# Tuning a minibinder against an SMI1/KNR4 family protein

Target, an SMI1/KNR4 family protein from Bacillales (possibly a single domain): MDIELATFIDNGNLKQYTQNKIHSQNSVYGQFNDEVKSIDIGAWEVKYIDDLDGGYLYLYLPAEINKSIGGYGEVTEFLVRNQNGKLVIVDWYTGSKDSYDFIVRGENVKIHNPNIWNESEWVMELDSLEY

Starting design, a 91-residue minibinder: MLVLAFGPRGIRIVVVILAAFLALYFGEDFDLASADAAKAEFDEEENTIRLTYTDRDGEERVIEGTYDPETDTLVVTFKYDDRDETITIRR

Computed backbone of the complex, before any changes:
């Protein structure tokens, strides 16, 4: 069974944020030799949320991250929308205290607004923190 | 087999999970923010998944995994910086 991957980020603000997030995390790994060796994603959940835009999926992904220096648990949450038969990530958040998301967006941010990256005031506030 | 028992839609969700964690934890080498950079193949007879993507140097990369229906677990192993890395997705 062939599956074309439809995971992409099509919102320009989220693309930029995600690139900064990934770059920040990988700088820490290289700087401290804190390499990820394995990831165990278990007890994950998916919820379909029906709305006027044809709905979206909420994903709750508890993971155990095993690094060369030890392991820890963290949860990553996704909002995923179906756009013309493709699955598009519209937001994601990793809840670890050391995560880029926690540092930039704060503690206990729940992802439930699929349009948050279109909210210019909020995005401008985040952009000032990322620089 | 909840992840794969959702039929084609369920395996697409698993592929999204896999791509996201590759991006988050191995993301300097994965540019998965581009929607058309990756393709996944799932072989129902062999219970294998094969994810193909293009790294930042323009090289095509392949990541392979095996699904165990007895434990409802997908295990993906790949080389990263001369080390074996593993992503496990279970329910």
């Amino acid at each position: 069974m062939d599956i074309e991957l439809a995971t992409f980020i099509d919102n320009g603000n989220l693309k930029q944020y995600t690139q900064n997030k990934i770059h920040s995390q990988n700088s820490v790994y290289g700087q401290f030799n804190d390499e990820v060796k394995s990831i165990d994603i278990g007890a994950w959940e998916v919820k379909y949320i029906d709305d006027l835009d044809g709905g979206y999926l909420y994903l709750y992904l508890p993971a155990e991250i095993n690094k060369s220096i030890g392991g820890y648990g963290e949860v990553t949450e996704f909002l995923v929308r179906n756009q013309n038969g493709k699955l598009v990530i519209v937001d994601w958040y990793t809840g670890s205290k050391d995560s880029y998301d926690f540092i930039v967006r704060g503690e206990n941010v729940k992802i439930h607004n699929p349009n948050i990256w279109n909210e210019s005031e909020w995005v401008m506030e985040l952009d000032s923190l990322e620089y | 087999m909840l992840v794969l028992a959702f039929g084609p839609r369920g395996i697409r969700i698993v592929v999204v999970i896999l791509a996201a964690f590759l991006a988050l934890y191995f993301g300097e080498d994965f540019d998965l923010a581009s929607a058309d950079a990756a393709k996944a193949e799932f072989d129902e007879e062999e219970n294998t998944i094969r994810l193909t993507y293009t790294d930042r140097d323009g090289e095509e990369r392949v990541i392979e995994g095996t699904y165990d229906p007895e434990t409802d677990t997908l295990v993906v192993t790949f080389k990263y910086d001369d080390r074996d890395e593993t992503i496990t997705i279970r329910r």

The site is a largely hydrophobic surface formed by the target's strands, including Ile39, Ile41, Leu61, Phe78 and Trp92, and by Trp44 in a loop. The binder lays its first helix across this surface. Its first strand pairs with the target's N-terminus, and its last strand pairs with target Lys37 to Ile41. All structures and binding effects here are computed, not measured. Mutations always refer to the binder, and the starting design is the initial running best.

## The helix and the loop that follows it

Arg12→Asn + Phe26→Tyr ranks about level with the starting design and is not kept. Asn12 still touches target Leu87, but gives up arginine's packing on target Ile3 and its hydrogen bond to the Gly85 backbone. Tyr26 rests on target Val36 as phenylalanine did. New contacts from binder Val15 and Val16 to target Phe8 may offset the losses.

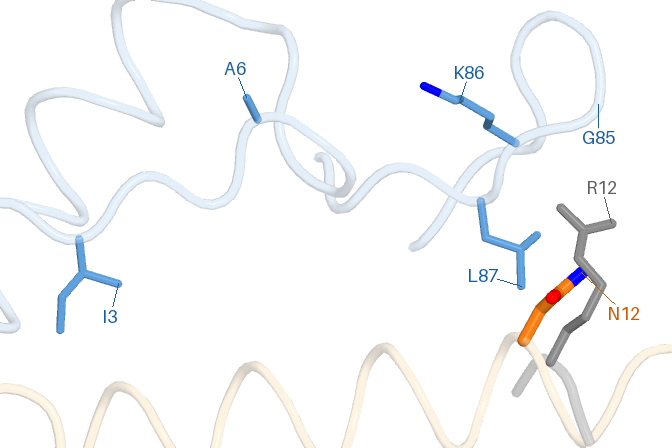
Arg12→Asn near target Ile3, Gly85 and Leu87, with the old side chain gray, the new one orange and target residues blue. These views use one predicted model apiece and draw its polar contacts as dashes; the text follows the consensus of the predictions, so the two can differ.

Val15→Leu + Tyr25→His + Arg91→Lys ranks far lower, and the binder can no longer be placed reliably. Val15 lay against target Leu5 and Arg91 against target Trp44, while Tyr25 covered target Val36, Ile39 and Ile65 and hydrogen-bonded to Glu74. A smaller, more polar histidine may suit that patch poorly, though any of these mutations could be responsible.

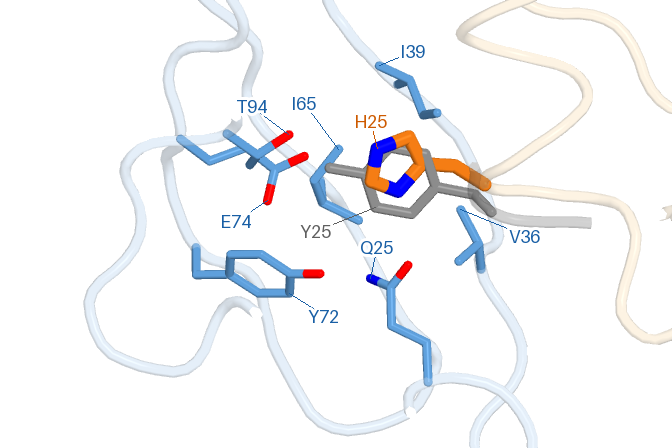
Tyr25→His among target Val36, Ile39, Ile65 and Glu74.

With Ile13→Thr + Ala20→Tyr + Glu44→Leu, predicted affinity is much lower, and no dependable complex emerges. Ile13 had met target Leu57 and Leu59, Ala20 sat against target Phe78 and Trp92, and Glu44 only grazed target Met1. Threonine offers less hydrophobic surface, and tyrosine plausibly crowds a space that suits a methyl group.

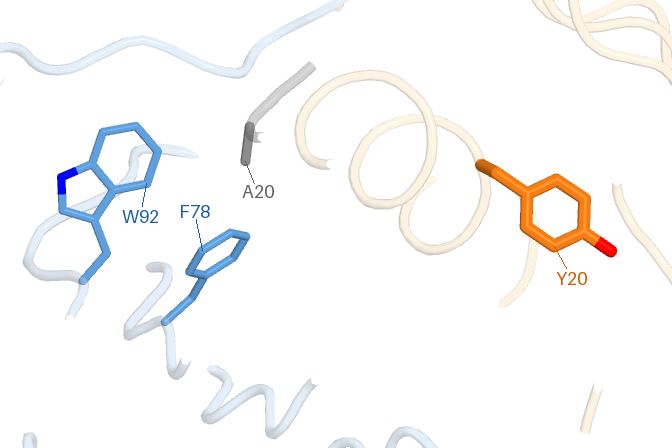
Ala20→Tyr beside target Phe78 and Trp92, with the variant laid onto the earlier pose.

Phe26→Leu alone is expected to reduce affinity sharply. Phe26, just past the helix, leans on target Val36, whereas the leucine variant has no settled placement. Since tyrosine was tolerated alongside Asn12, this position seems to need an aromatic ring and not merely a hydrophobic group.

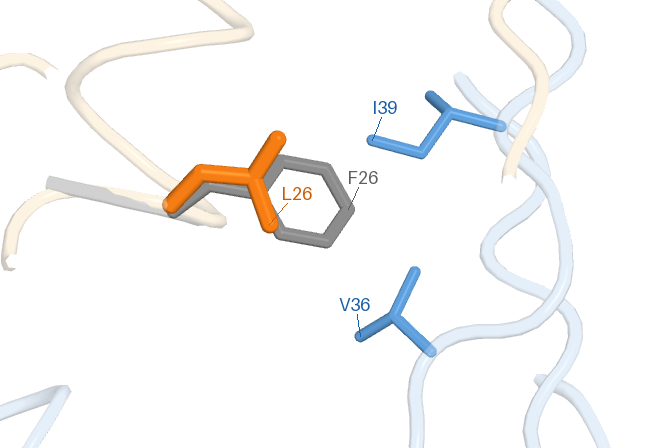
Phe26→Leu next to target Val36 and Ile39.

Arg12→Lys + Arg90→Gln ranks far lower, leaving the binding mode uncertain. Lysine keeps the charge at position 12 but may not reproduce arginine's hydrogen bond to target Gly85. In the last strand, neutral glutamine cannot form Arg90's salt bridge with target Asp40. The two effects cannot be separated here.

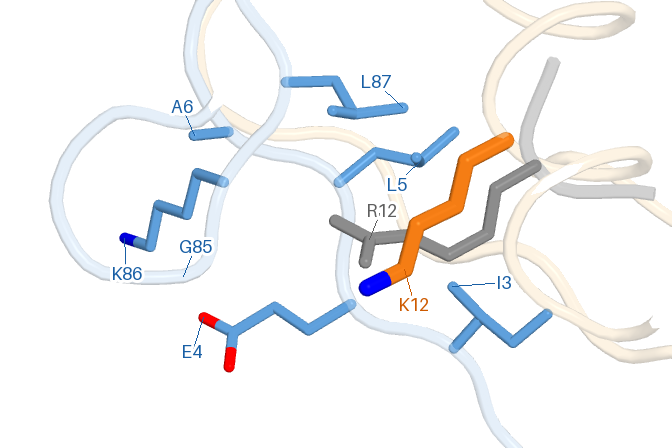
Arg12→Lys near target Ile3, Gly85 and Leu87.

Ala23→Pro leaves predicted affinity essentially unchanged and is not carried forward. Alanine, late in the helix, hardly reaches target Ile22. Proline packs against it and makes a backbone hydrogen bond to target Asn26, while binder Glu28 loses its contact with that asparagine. The added contacts may just balance the strain of a helical proline.

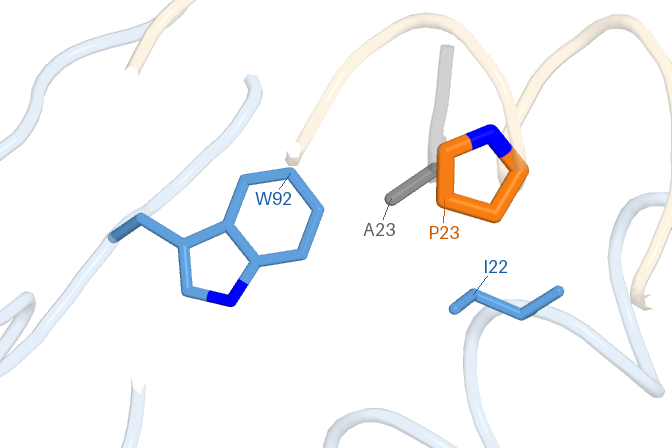
Ala23→Pro with target Ile22 and Trp92.

## The helix on the target's sheet

Arg12→Trp + Ala35→Tyr ranks lower, and the binder docks differently. Position 12 leaves target Ile3 and Leu87 for Ile39, Ile41, Ala63, Ile65 and Glu74, the patch that binder Phe21 and Tyr25 had occupied. Loop position 35 moves from target Phe8 to Trp44 and Val46. The added aromatics may favor a competing, poorer arrangement.

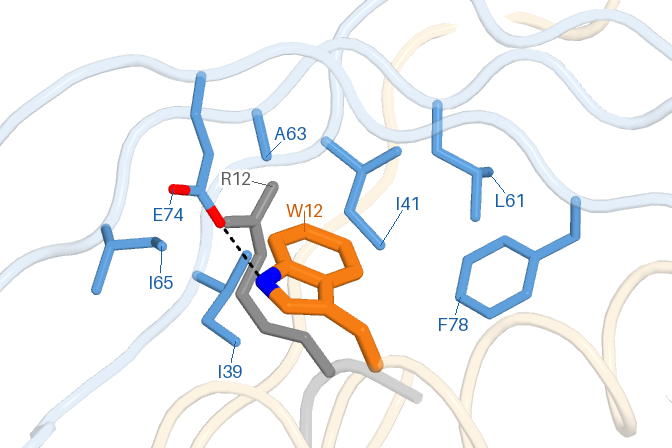
Arg12→Trp among target Ile39, Ile41, Ile65 and Glu74, with the old binder laid onto the new pose.

Predicted affinity is far lower for Tyr25→Leu + Glu85→Phe + Arg90→Lys, which yields no trustworthy pose. The variant removes the ring over target Val36, Ile39 and Ile65, replaces the acid beside target Lys37 with a bulky aromatic, and shortens the partner of target Asp40. Losing the ring is one plausible cause.

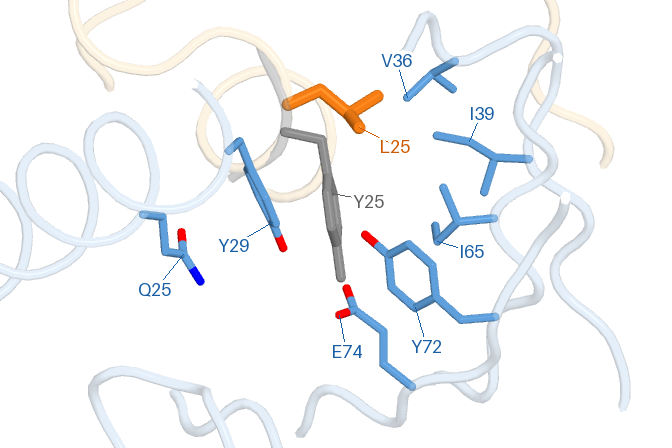
Tyr25→Leu facing target Val36, Ile39, Ile65 and Glu74.

Ile17→Tyr is expected to reduce affinity. Isoleucine, in mid-helix, nestles against target Trp44 and Leu61, but tyrosine finds no consistent partner. The binder shifts, and its Pro8, Ile11 and Arg12 lose contacts with the target's N-terminus. The longer, polar-tipped ring probably does not fit here.

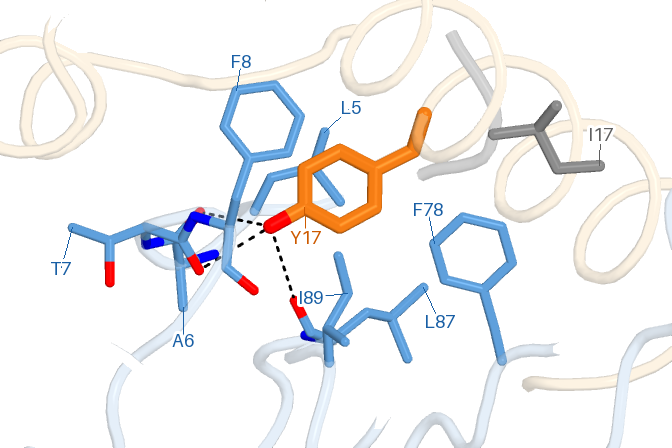
Ile17→Tyr with target Leu5, Phe8, Phe78 and Leu87.

Leu24→Pro + Ala35→Val ranks much lower, with no clear docking arrangement. Leu24 had touched target Lys21 and Trp92, and Ala35 target Phe8. Proline could distort the end of the helix, or the branched valine could crowd its loop.

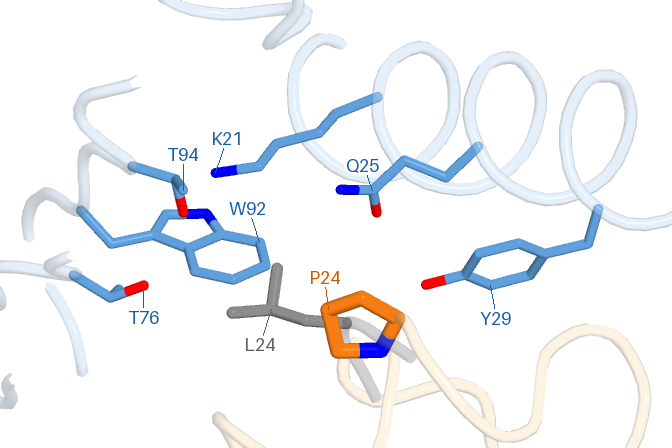
Leu24→Pro near target Lys21, Gln25 and Trp92.

## The paired strands

For Ile89→Trp, predicted affinity is far lower. In the binder's last strand, Ile89 fits against target Ile41 and Trp44, but with tryptophan the complex cannot be modelled confidently. The indole is probably too large and may disrupt the backbone pairing on either side.

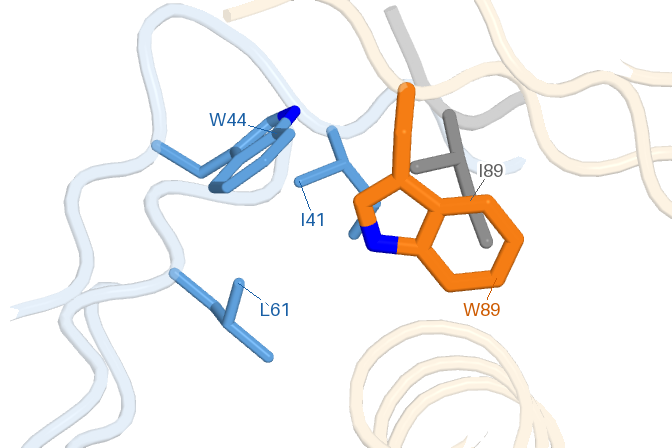
Ile89→Trp beside target Ile41, Trp44 and Leu61.

Glu28→Gln + Phe42→Leu + Glu44→His is expected to reduce affinity greatly, and its pose is unresolved. Glu28 had touched target Asn26. Phe42 both paired with the backbone of target Met1 and packed against it, with Glu44 at the fringe. Leucine may support this strand end less well than a ring, although that mutation is not isolated.

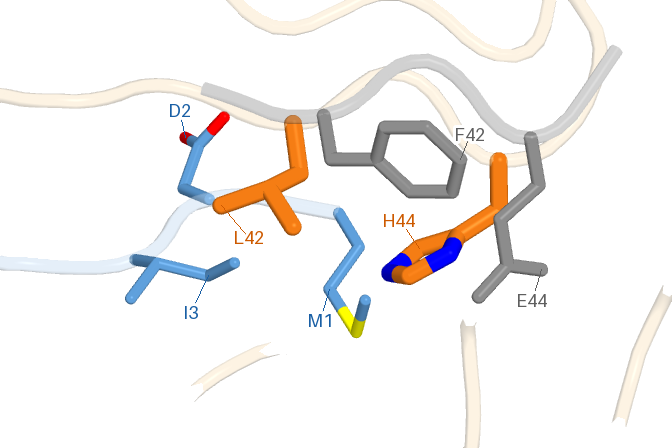
Phe42→Leu and Glu44→His near target Met1, Asp2 and Ile3, with the variant laid onto the earlier pose.

## The C-terminal end of the helix

Val3→Pro + Tyr25→Phe + Ala37→Pro ranks higher and becomes the running best. Phe25 gives up the hydrogen bond to target Glu74, stays on Ile39 and Ile65, and reaches Tyr29. Binder Pro37 gains a contact with target Ala6. Position 3 lets go of target Trp44, which binder Ile13 now touches. The prolines may stiffen their loops, but no single mutation can be credited. Alongside the histidine and leucine variants, this suggests that position 25 needs a hydrophobic ring more than a hydroxyl.

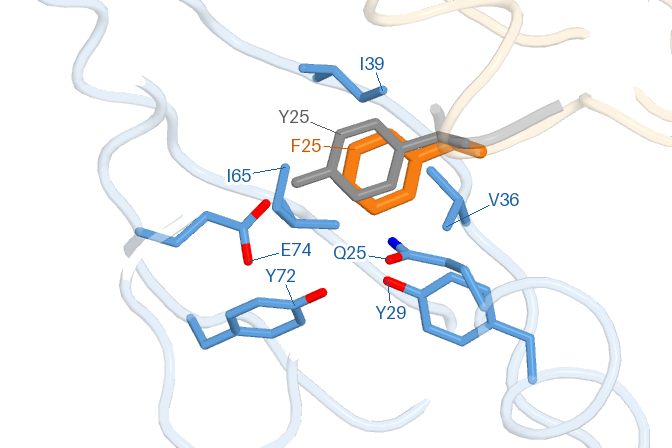
Tyr25→Phe among target Tyr29, Ile39, Ile65 and Glu74.

Added to that design, Leu24→Lys is expected to enhance affinity and is carried forward. Leucine packed against target Lys21 and Trp92. Lysine keeps the Trp92 contact and adds a salt bridge to target Glu74 and a hydrogen bond to target Thr94. Its methylene chain likely stands in for leucine, while its charged tip satisfies the acid that Tyr25 once engaged.

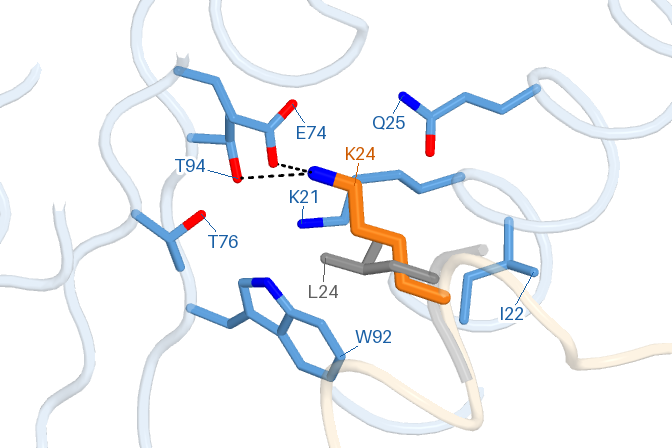
Leu24→Lys with target Lys21, Glu74, Trp92 and Thr94.

With Gly27→Pro + Glu85→Val, predicted affinity is higher, and both mutations join the running best. Glycine had no lasting contact, whereas Pro27 meets Ile22 and Asn26 on the target's helix and may restrain the binder's loop. Val85 only brushes target Lys37, where glutamate had packed. Binder Leu32 also gains target Thr18 and Gln19, and binder Arg83 hydrogen-bonds to the backbone of target Val36. Either mutation may contribute.

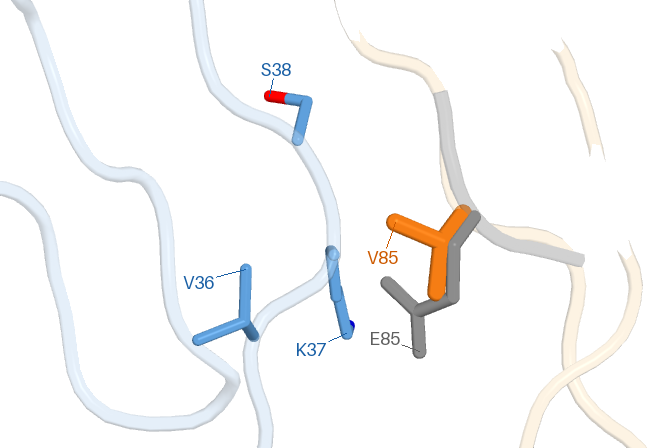
Glu85→Val beside target Val36, Lys37 and Ser38.

## Mid-helix and the strand edges

Val15→Asn + Ile17→Met + Ala33→Trp ranks lower and is set aside. Asn15 trades packing on target Ile3 for hydrogen bonds to the backbone of target Glu4 and Ala6. Met17 keeps target Ile41, Trp44 and Leu61 but loses Leu59. Trp33 spreads over target Phe8, Lys15 and Thr18, where alanine only skimmed Gln19. Meanwhile, the binder's N-terminal loop loses contacts with target Tyr48, Tyr56 and Asn82. Those losses, or the cost of burying a polar amide, may outweigh the gains.

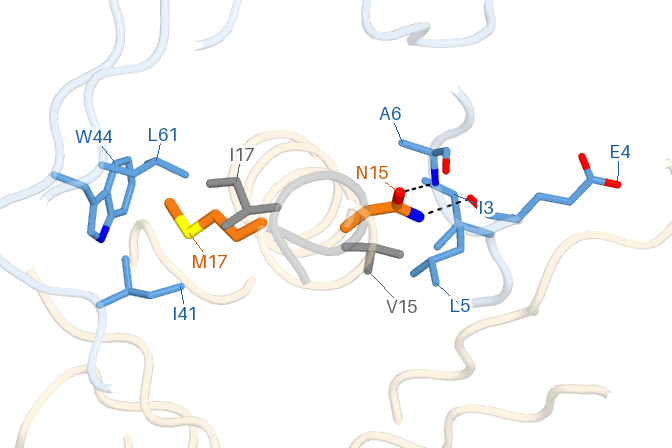
Ile17→Met and Val15→Asn with target Glu4, Leu5, Ala6, Ile41, Trp44 and Leu61.

Glu41→Lys + Arg90→Trp ranks about the same as the running best and is not adopted. Lys41 packs against target Asp2, removing a pairing of like charges. Trp90 preserves the backbone hydrogen bonds to target Ile41 and Trp44 and adds packing on Gly42 and Ala43. Arg90 has no salt bridge to lose in the running best, so the contacts look favorable and do not explain the flat result.

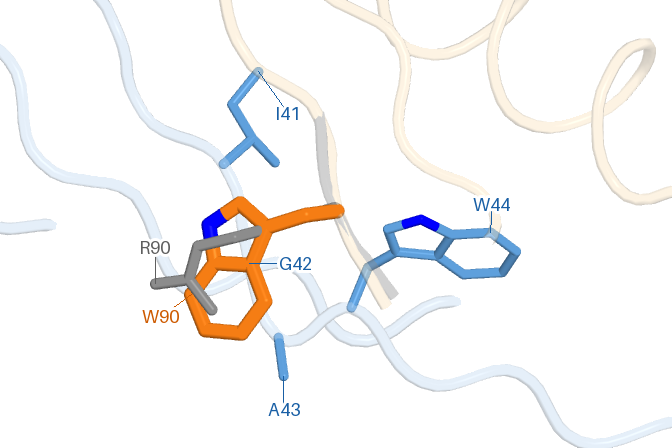
Arg90→Trp along target Ile41, Gly42, Ala43 and Trp44.

## The whole interface

The best design overall: MLPLAFGPRGIRIVVVILAAFLAKFFPEDFDLASADPAKAEFDEEENTIRLTYTDRDGEERVIEGTYDPETDTLVVTFKYDDRDVTITIRR

It carries Val3→Pro + Leu24→Lys + Tyr25→Phe + Gly27→Pro + Ala37→Pro + Glu85→Val. It ranks far higher than the start, and its interface is predicted with confidence.

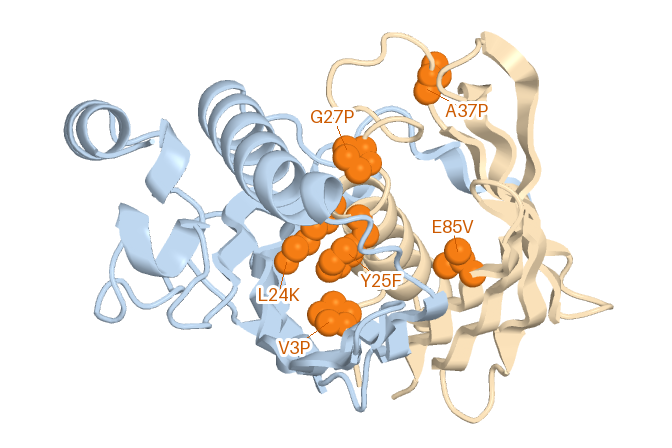
The final complex, with the target pale blue, the binder pale orange and side chains that differ from the start as orange spheres.

The predictions favor a closely fitted hydrophobic helix flanked by paired strands. Binder Ile13 and Ile17 supply aliphatic packing around target Trp44 and Leu59, and a small Ala20 faces target Phe78 and Trp92. The rings of binder Phe21, Phe25 and Phe26 cover target Val36, Ile39, Ile41 and Ile65. Lysine at position 24, reaching target Glu74, is the only gain isolated to a single mutation.

Binder positions 38, 40 and 42 pair through their backbones with the target's N-terminal strand, and 86, 88 and 90 with target Lys37 to Trp44, supported by the side chains of binder Ile87 and Ile89. Loop prolines at 3, 27 and 37 all touch the target in the final model, though they were favored only in combinations.

The predictions argue against large aromatics at binder positions 17 and 89 and against losing the ring at 26. Less directly, they disfavor bulk at 20, proline at 24, and histidine or leucine at 25. Extra contacts at the rim are not expected to help reliably if they unsettle the existing fit.